Biochemist: The target is the CRISPR-associated endoribonuclease Cas2 from the TACK group.

Target sequence: MFSVFYLRTLVFYDLSDDKRRSRLRDHLRSYGLRRIQYSGFIGDINPHDRHLLAIEVRKFIREERESVYIVPLCNRCVRLCKIISAKPVSIVEESEVEVV

Starting minibinder: GKELSLKEKVEILMMPIGPSNKENRKKVEEAVEKGDYEKALKLLFEFAKEMGPSYLEVYKNPKLQEEVIQDAPEEQRPILRIGFKIFREYLASQ

Folding the sequences together gives this model.
């Protein structure tokens, strides 16, 4: 329902602190993102939430090597994505499939 | 006629601004399915409050709304403007 404004979005991060990683994961879950890798999340988010998420994640970055990536995918790009793993994961289907 | 019905206002808000969180969105959708558009609007506002002060502040601050709009793809900007206008009018009517 509103798929035009909601983009399948990957969020992955590289943070060195266990507590900050845990807090970031909870923050991402509050936006409806779900975990697909140890440091990777996926979900469909609208432009309002994507903008705010980008602003809010700044507080989790404390060191020069640390980062958070927010990567929205258009529907065509989602269809072309491939996941190669020992356990089935899909970013092409509805976001009902959980990996971890 | 340029006055939008309550139903139309809720439907527009849910396109670009409603909660991305599926559990919260489902609750709004359930109210819409029952025709209770006043409840749907109230839920949209309450979920914004639950997300935190930064989230809620966008609905009160036209400068932040413009930042969201300018960060969005050009084709989405007109509906975002309409959605923010609807929310501002709702808040003014409280």
């Amino acid at each position: 329902m509103f798929s035009v404004f909601y983009l399948r979005t990957l969020v992955f991060y590289d943070l060195s602190d266990d507590k900050r990683r845990s807090r970031l994961r909870d923050h991402l879950r509050s936006y409806g993102l779900r975990r697909i890798q140890y440091s990777g999340f996926i979900g469909d988010i609208n432009p309002h939430d994507r903008h705010l998420l980008a602003i809010e994640v700044r507080k989790f970055i404390r060191e020069e090597r640390e980062s958070v990536y927010i990567v929205p995918l258009c529907n065509r790009c989602v269809r072309l994505c491939k996941i190669i793993s020992a356990k089935p994961v899909s970013i092409v289907e509805e976001s009902e499939v959980e990996v971890v | 006629g340029k006055e939008l019905s309550l139903k139309e206002k809720v439907e527009i808000l849910m396109m670009p601004i409603g909660p991305s969180n599926k559990e919260n969105r489902k609750k709004v959708e359930e109210a819409v399915e029952k025709g209770d558009y006043e409840k749907a609007l109230k839920l949209l506002f309450e979920f914004a409050k639950e997300m935190g002060p930064s989230y809620l502040e966008v609905y009160k601050n036209p400068k932040l709304q413009e930042e969201v709009i300018q960060d969005a793809p050009e084709e989405q900007r007109p509906i975002l403007r309409i959605g923010f206008k609807i929310f501002r009018e709702y808040l003014a009517s409280q």

Structural biologist: Every structure and binding outcome here comes from computation, not from measurement.

Biochemist: What does the binder mutation G18->Y do to binding?

Structural biologist: It is predicted to impair binding. This loop position keeps its backbone hydrogen bonds to target Y6 and N46, but binder R25 loses its bond to Y6 and binder S20 stops packing against target D49. The bulky ring may unsettle its neighbors, so glycine stays.

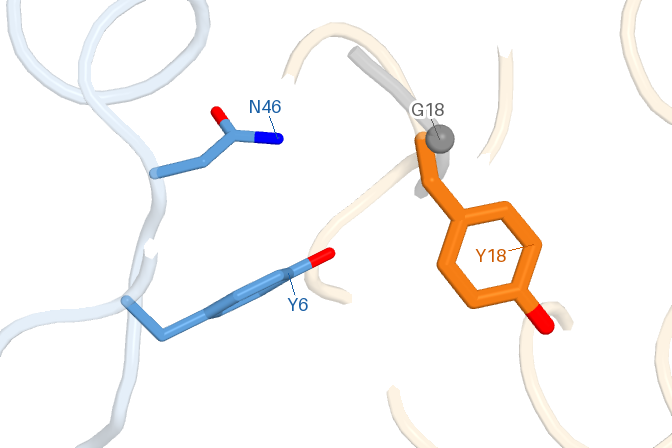
G18->Y beside target Y6 and N46, with the old side chain gray, the new one orange and target residues blue. Only one of the repeated predictions is pictured each time, with dashes for its possible hydrogen bonds; some don't hold up in repeat predictions, and the text doesn't count them.

Biochemist: Is the effect of D71->Y on affinity positive, negative or null?

Structural biologist: Negative, in the prediction. The aspartate in helix 5 both touches target H51 and hydrogen-bonds to it. Tyrosine keeps only the packing, which suggests the polar link matters. The starting design stands.

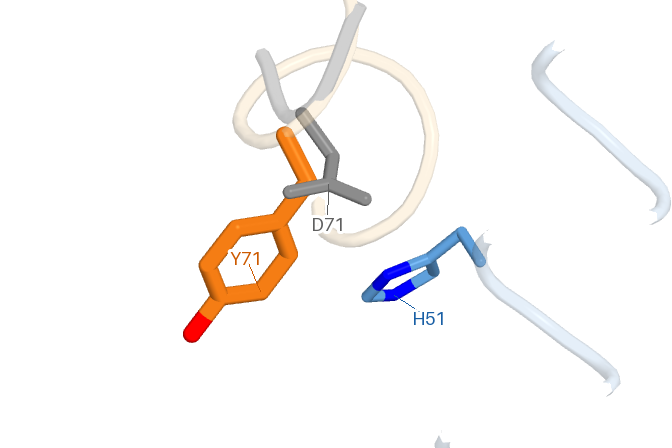
D71->Y with target H51.

Biochemist: How does I17->F alter the interaction?

Structural biologist: The modelled interaction is essentially unaltered. Isoleucine, in helix 1, only grazes target N46 and H48, while phenylalanine rests against H48. However, binder P19 and S20 lose backbone bonds to target Y6 and D49, perhaps cancelling the gain. It is not kept.

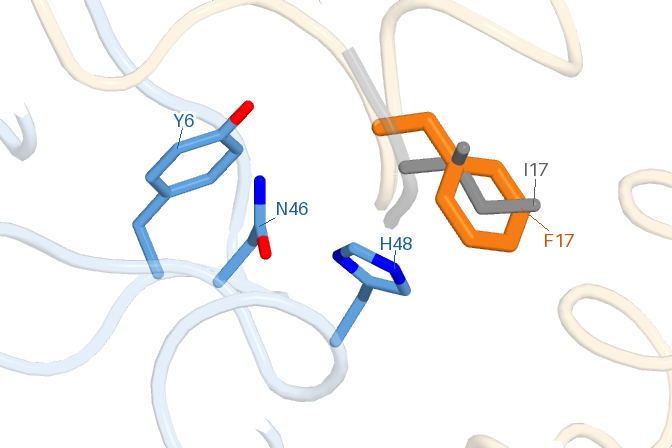
I17->F near target Y6, N46 and H48.

Biochemist: Should F84->Y count as a gain of binding?

Structural biologist: Yes, it is predicted to gain binding. The ring in helix 6 still lies against target H48, and the added hydroxyl hydrogen-bonds to it. Histidine offers both a flat face and polar nitrogens, so tyrosine plausibly suits it better. This becomes the best design so far.

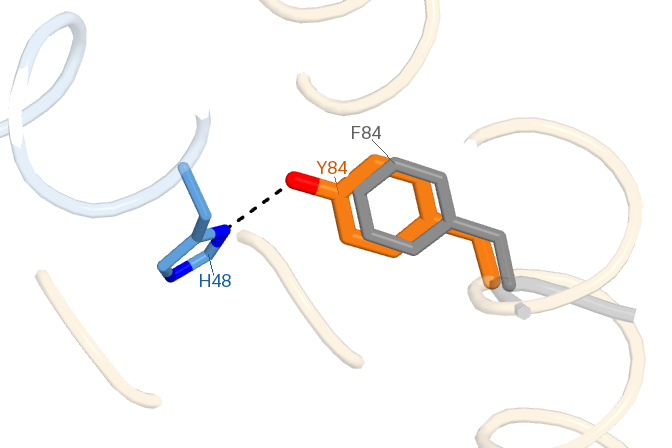
F84->Y with target H48.

Biochemist: What's the binding outcome of K22->R/Y84->A?

Structural biologist: A large predicted reduction, so neither is kept. In helix 2, lysine has no lasting target contact, and arginine merely brushes target D44, E93 and E94. Alanine gives up both the packing and the hydrogen bond at target H48. That loss is the likelier cause, although the mutations are not separated.

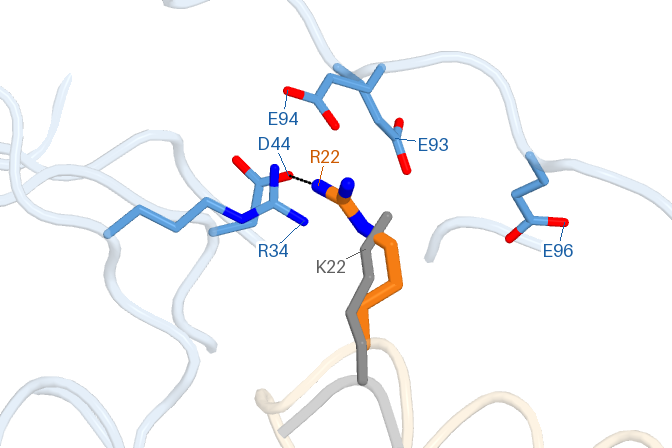
K22->R near target D44, E93 and E94.

Biochemist: What does V68->Y do to binding?

Structural biologist: It is expected to impair binding. Valine in helix 5 touches target H51, while tyrosine also reaches H48, L52 and I55. Yet binder V58 loses contact with L52, so the ring may crowd an already fitted patch. Valine stays.

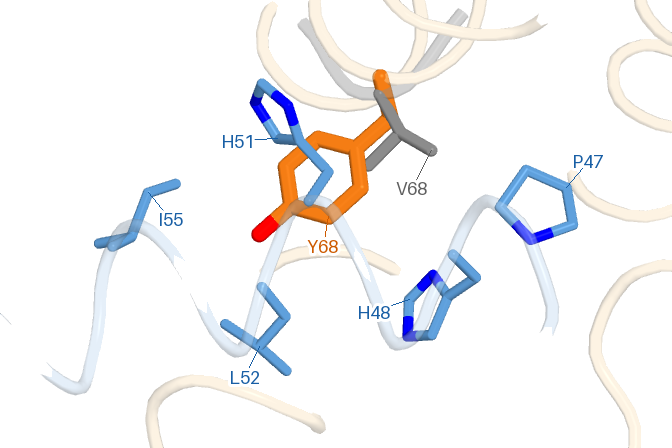
V68->Y among target H48, H51, L52 and I55.

Biochemist: Is P16->G/I17->F positive, negative or null?

Structural biologist: About null, as computed. Glycine nearly abandons proline's packing on target F5 and P47, and position 17 trades a backbone bond to target N46 for contact with H48. Binder M15 gains a backbone bond to F5, while binder S20 and R25 each lose a hydrogen bond. These shifts seem to balance, and the pair is not adopted.

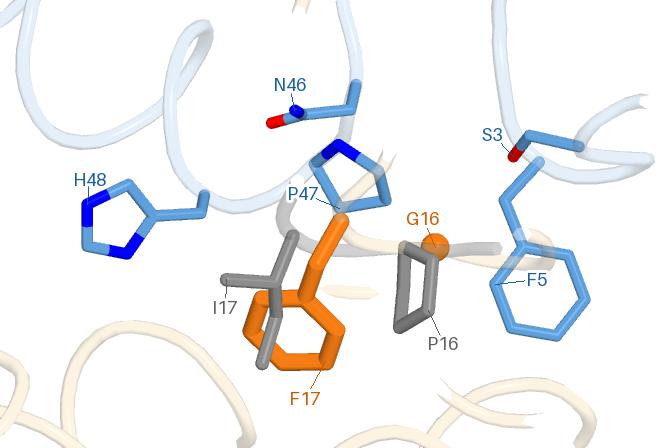
P16->G/I17->F beside target F5, N46, P47 and H48.

Biochemist: How does M15->L/P16->A alter the interaction?

Structural biologist: The predicted interaction hardly changes. Both helix 1 positions still touch target F5. Leucine exchanges contact with target F2 for packing and a backbone bond at S3, while alanine loses P47 but bonds to N46 through its backbone. It looks like an even trade, and neither is carried forward.

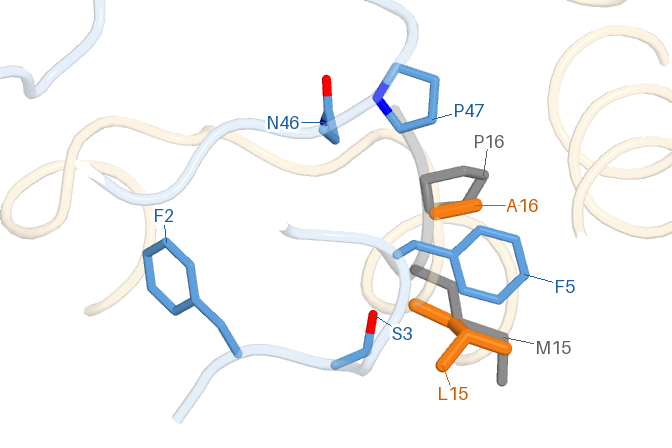
M15->L/P16->A with target F2, S3, F5, N46 and P47.

Biochemist: Is P19->M/Y55->L a gain-of-binding variant?

Structural biologist: No, it is predicted to lose binding badly, with no reliable placement on the target. Before the change, the backbone of P19 bonds to target Y6, and Y55 in helix 4 nestles among target Y31, H48 and D49, hydrogen-bonding to D49. Leucine cannot make that bond, but losing proline could also loosen the loop. Both are dropped.

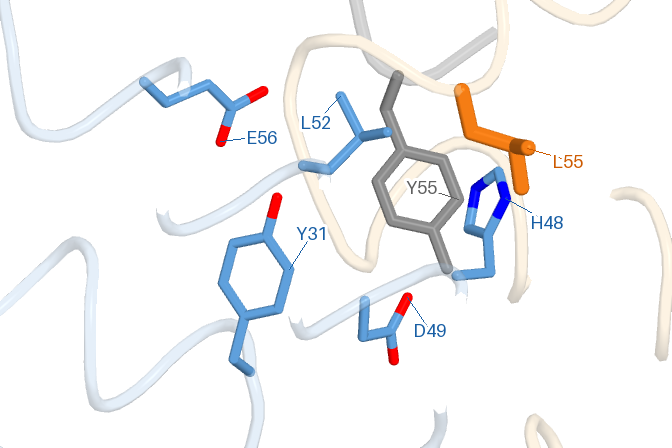
Y55->L, laid onto the earlier design's pose, with target Y31, H48, D49 and L52.

Biochemist: What's the outcome of I17->L/Q76->N?

Structural biologist: A predicted improvement, making this the best design so far. Leucine packs against target H48, replacing a backbone bond to N46. The shorter asparagine in helix 6 stays on target F5 but loses glutamine's bond to the target V4 backbone. Binder V68 and A72 gain contact with H48 and P47, respectively. Closer packing may outweigh the lost bonds, but neither mutation can be credited alone.

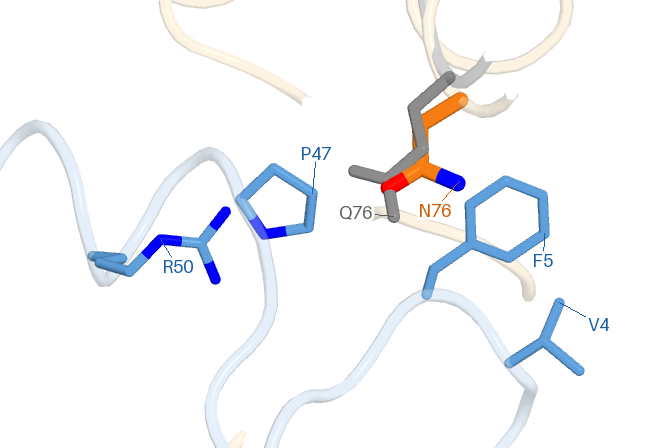
Q76->N near target V4, F5 and P47.

Biochemist: What does S20->I do to binding?

Structural biologist: It severely impairs predicted binding. The loop serine touches target I45 and hydrogen-bonds to D49 and the N46 backbone. Isoleucine spreads across target Y31, G32, I45 and D49 but makes neither bond. Covering a carboxylate with hydrocarbon is probably costly, so serine stays.

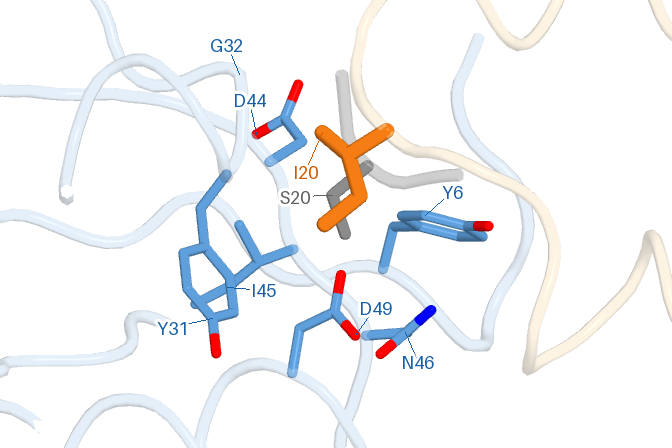
S20->I among target Y31, G32, I45, N46 and D49.

Biochemist: Is K22->L/R25->D positive, negative or null?

Structural biologist: Negative, by prediction, and the pair is discarded. Position 22 has no persistent contact either way, while aspartate loses arginine's hydrogen bond to target Y6. Binder A72 and L80 also leave target P47. The lost bond may contribute, as may removing positive charge near the target's acidic tail.

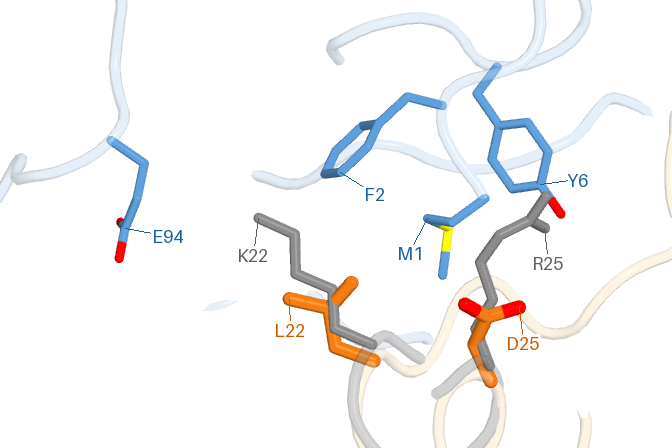
K22->L/R25->D near target M1, F2, Y6 and E94.

Biochemist: How does P16->L/G18->E alter the interaction?

Structural biologist: The modelled interaction is greatly diminished, and no convincing binding arrangement emerges. Proline had rested on target F5 and shared backbone bonding to N46 with glycine, which also held Y6. Given the tyrosine result, position 18 may have little room for a side chain, though leucine could contribute. Neither is retained.

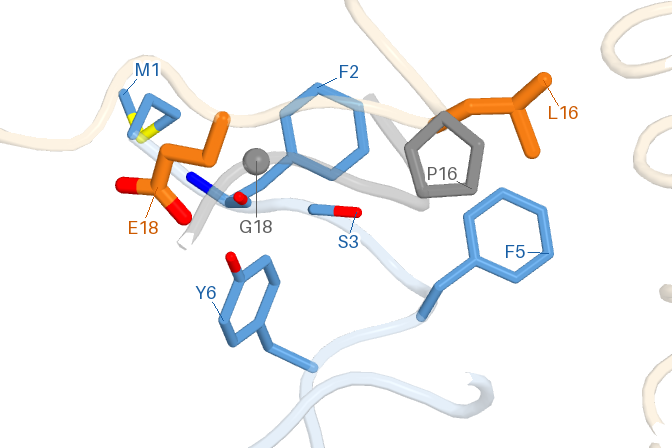
P16->L/G18->E near target F2, S3, F5 and Y6.

Biochemist: Does P16->I count as a gain of binding?

Structural biologist: Yes, a predicted gain. Isoleucine keeps the F5 contact and the backbone bond to N46, and adds packing on target P47, which binder N76 now touches too. Binder S20 loses its bond to the N46 backbone, but filling the nonpolar space by F5 and P47 apparently more than compensates. This is now the best design so far.

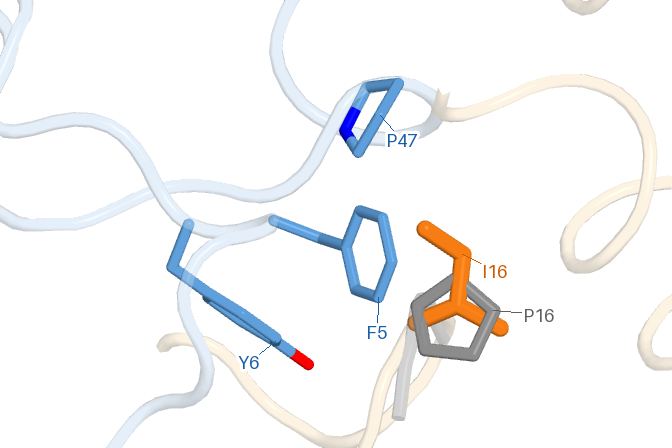
P16->I with target F5, Y6 and P47.

Biochemist: What's the outcome of R25->P?

Structural biologist: A steep reduction in predicted binding. Arginine lies against target F2 and hydrogen-bonds to Y6 and the M1 backbone. Proline does none of this and may distort helix 2. Binder I16 also loses target P47, and binder K22 loses F2. Arginine stays.

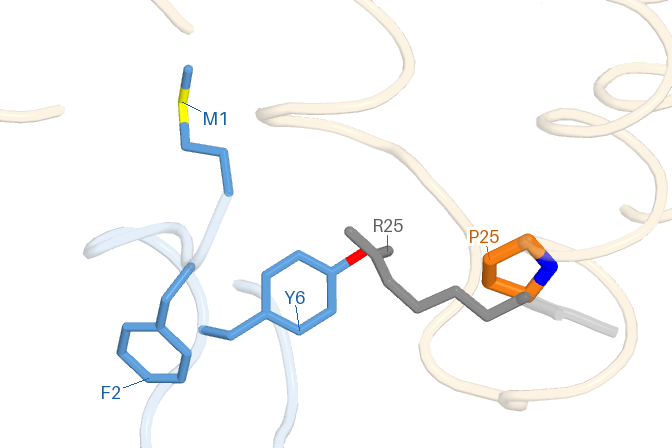
R25->P with target M1, F2 and Y6.

Biochemist: What does I79->M do to binding?

Structural biologist: It leaves predicted binding about unchanged. Both side chains reach target F5 from helix 6, although binder A72 slips off target P47. Either nonpolar shape seems adequate here, and isoleucine remains.

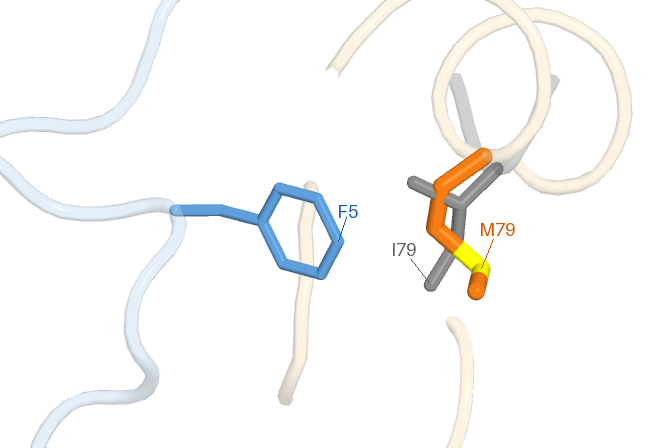
I79->M with target F5.

Biochemist: Is I16->A/D71->T positive, negative or null?

Structural biologist: The computed effect is negative. Alanine keeps target F5 but loses P47 and the backbone bond to N46. Threonine gives up target H51 and only skims P47 and R50. Binder A72 and N76 also leave P47, despite some new contacts elsewhere. Either mutation could be responsible, and both are set aside.

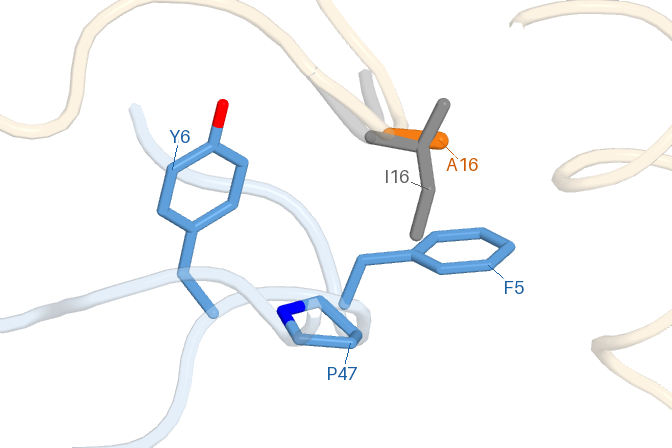
I16->A near target F5, Y6 and P47.

Biochemist: How does K26->Q/Y55->W alter the interaction?

Structural biologist: It is predicted to be diminished. Position 26 in helix 2 makes no regular contact before or after. Tryptophan retains target H48 and L52 but loses Y31 and D49, including the hydrogen bond, while binder S54 gains a bond to target E56. The missing tyrosine hydroxyl is a plausible cause, though it is not isolated. The pair is not kept.

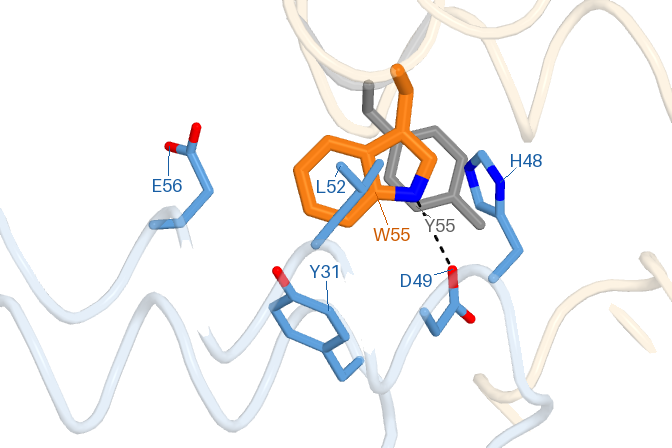
Y55->W among target Y31, H48, D49, L52 and E56.

Biochemist: Is R25->I/L80->A a gain-of-binding variant?

Structural biologist: No, predicted binding falls sharply, and the binder finds no dependable position. The mutations remove the arginine that holds target M1, F2 and Y6, and the helix 6 leucine that touches P47. Weakening both patches at once may be too much, but their shares are unknown.

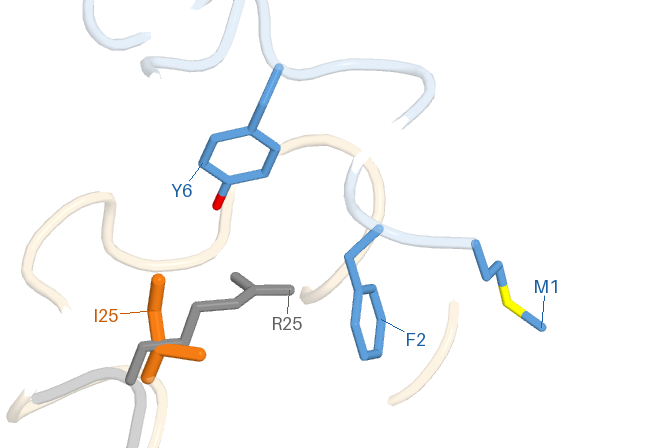
R25->I near target M1, F2 and Y6.

Biochemist: Which design is best overall?

Structural biologist: The one carrying P16->I/I17->L/Q76->N/F84->Y. Its predicted binding is far better than the starting design's, and its interface is modelled with confidence.

Final sequence: GKELSLKEKVEILMMILGPSNKENRKKVEEAVEKGDYEKALKLLFEFAKEMGPSYLEVYKNPKLQEEVIQDAPEENRPILRIGYKIFREYLASQ

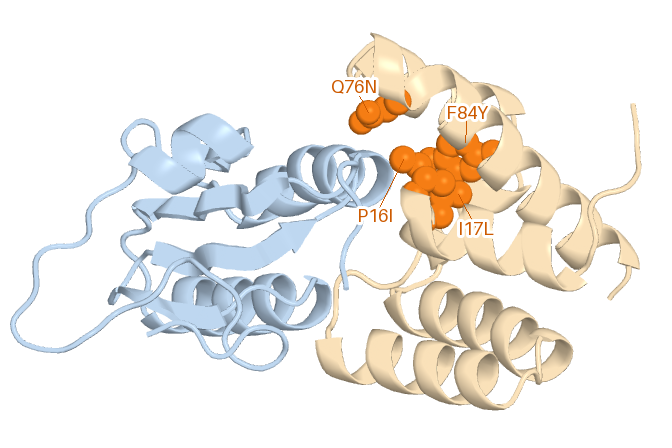
The final complex, with the target pale blue, the binder pale orange and side chains that differ from the start as orange spheres.

Biochemist: What does this target want from a binder?

Structural biologist: The predictions favor snug, mostly nonpolar packing around target F5 and P47, supplied by binder M15, I16, A72, N76, I79 and L80. Isoleucine beats proline at 16, while 79 also accepts methionine. Target H48 is surrounded by binder L17, V58, Y59, V68 and Y84, with a hydrogen-bonding aromatic preferred at 84.

They also favor well-placed polar partners: a small hydroxyl at binder 20 and tyrosine at 55 for target D49, and aspartate at 71 for target H51. Glycine suits binder 18, whose backbone holds target Y6 and N46. Long, positive side chains appear to suit helix 2, where R25 engages target M1, F2 and Y6, and K22 forms salt bridges with target E93 and E96 in the final model.

The predictions argue against large rings at binder 18, 68 and 71, a hydrophobic replacement at 20 and proline at 25. Every candidate that replaces R25, Y55 or Y84 fares worse, though most carry another mutation. Touching more of the target is not enough when it seems to cost a hydrogen bond or displace a well-fitted neighbor.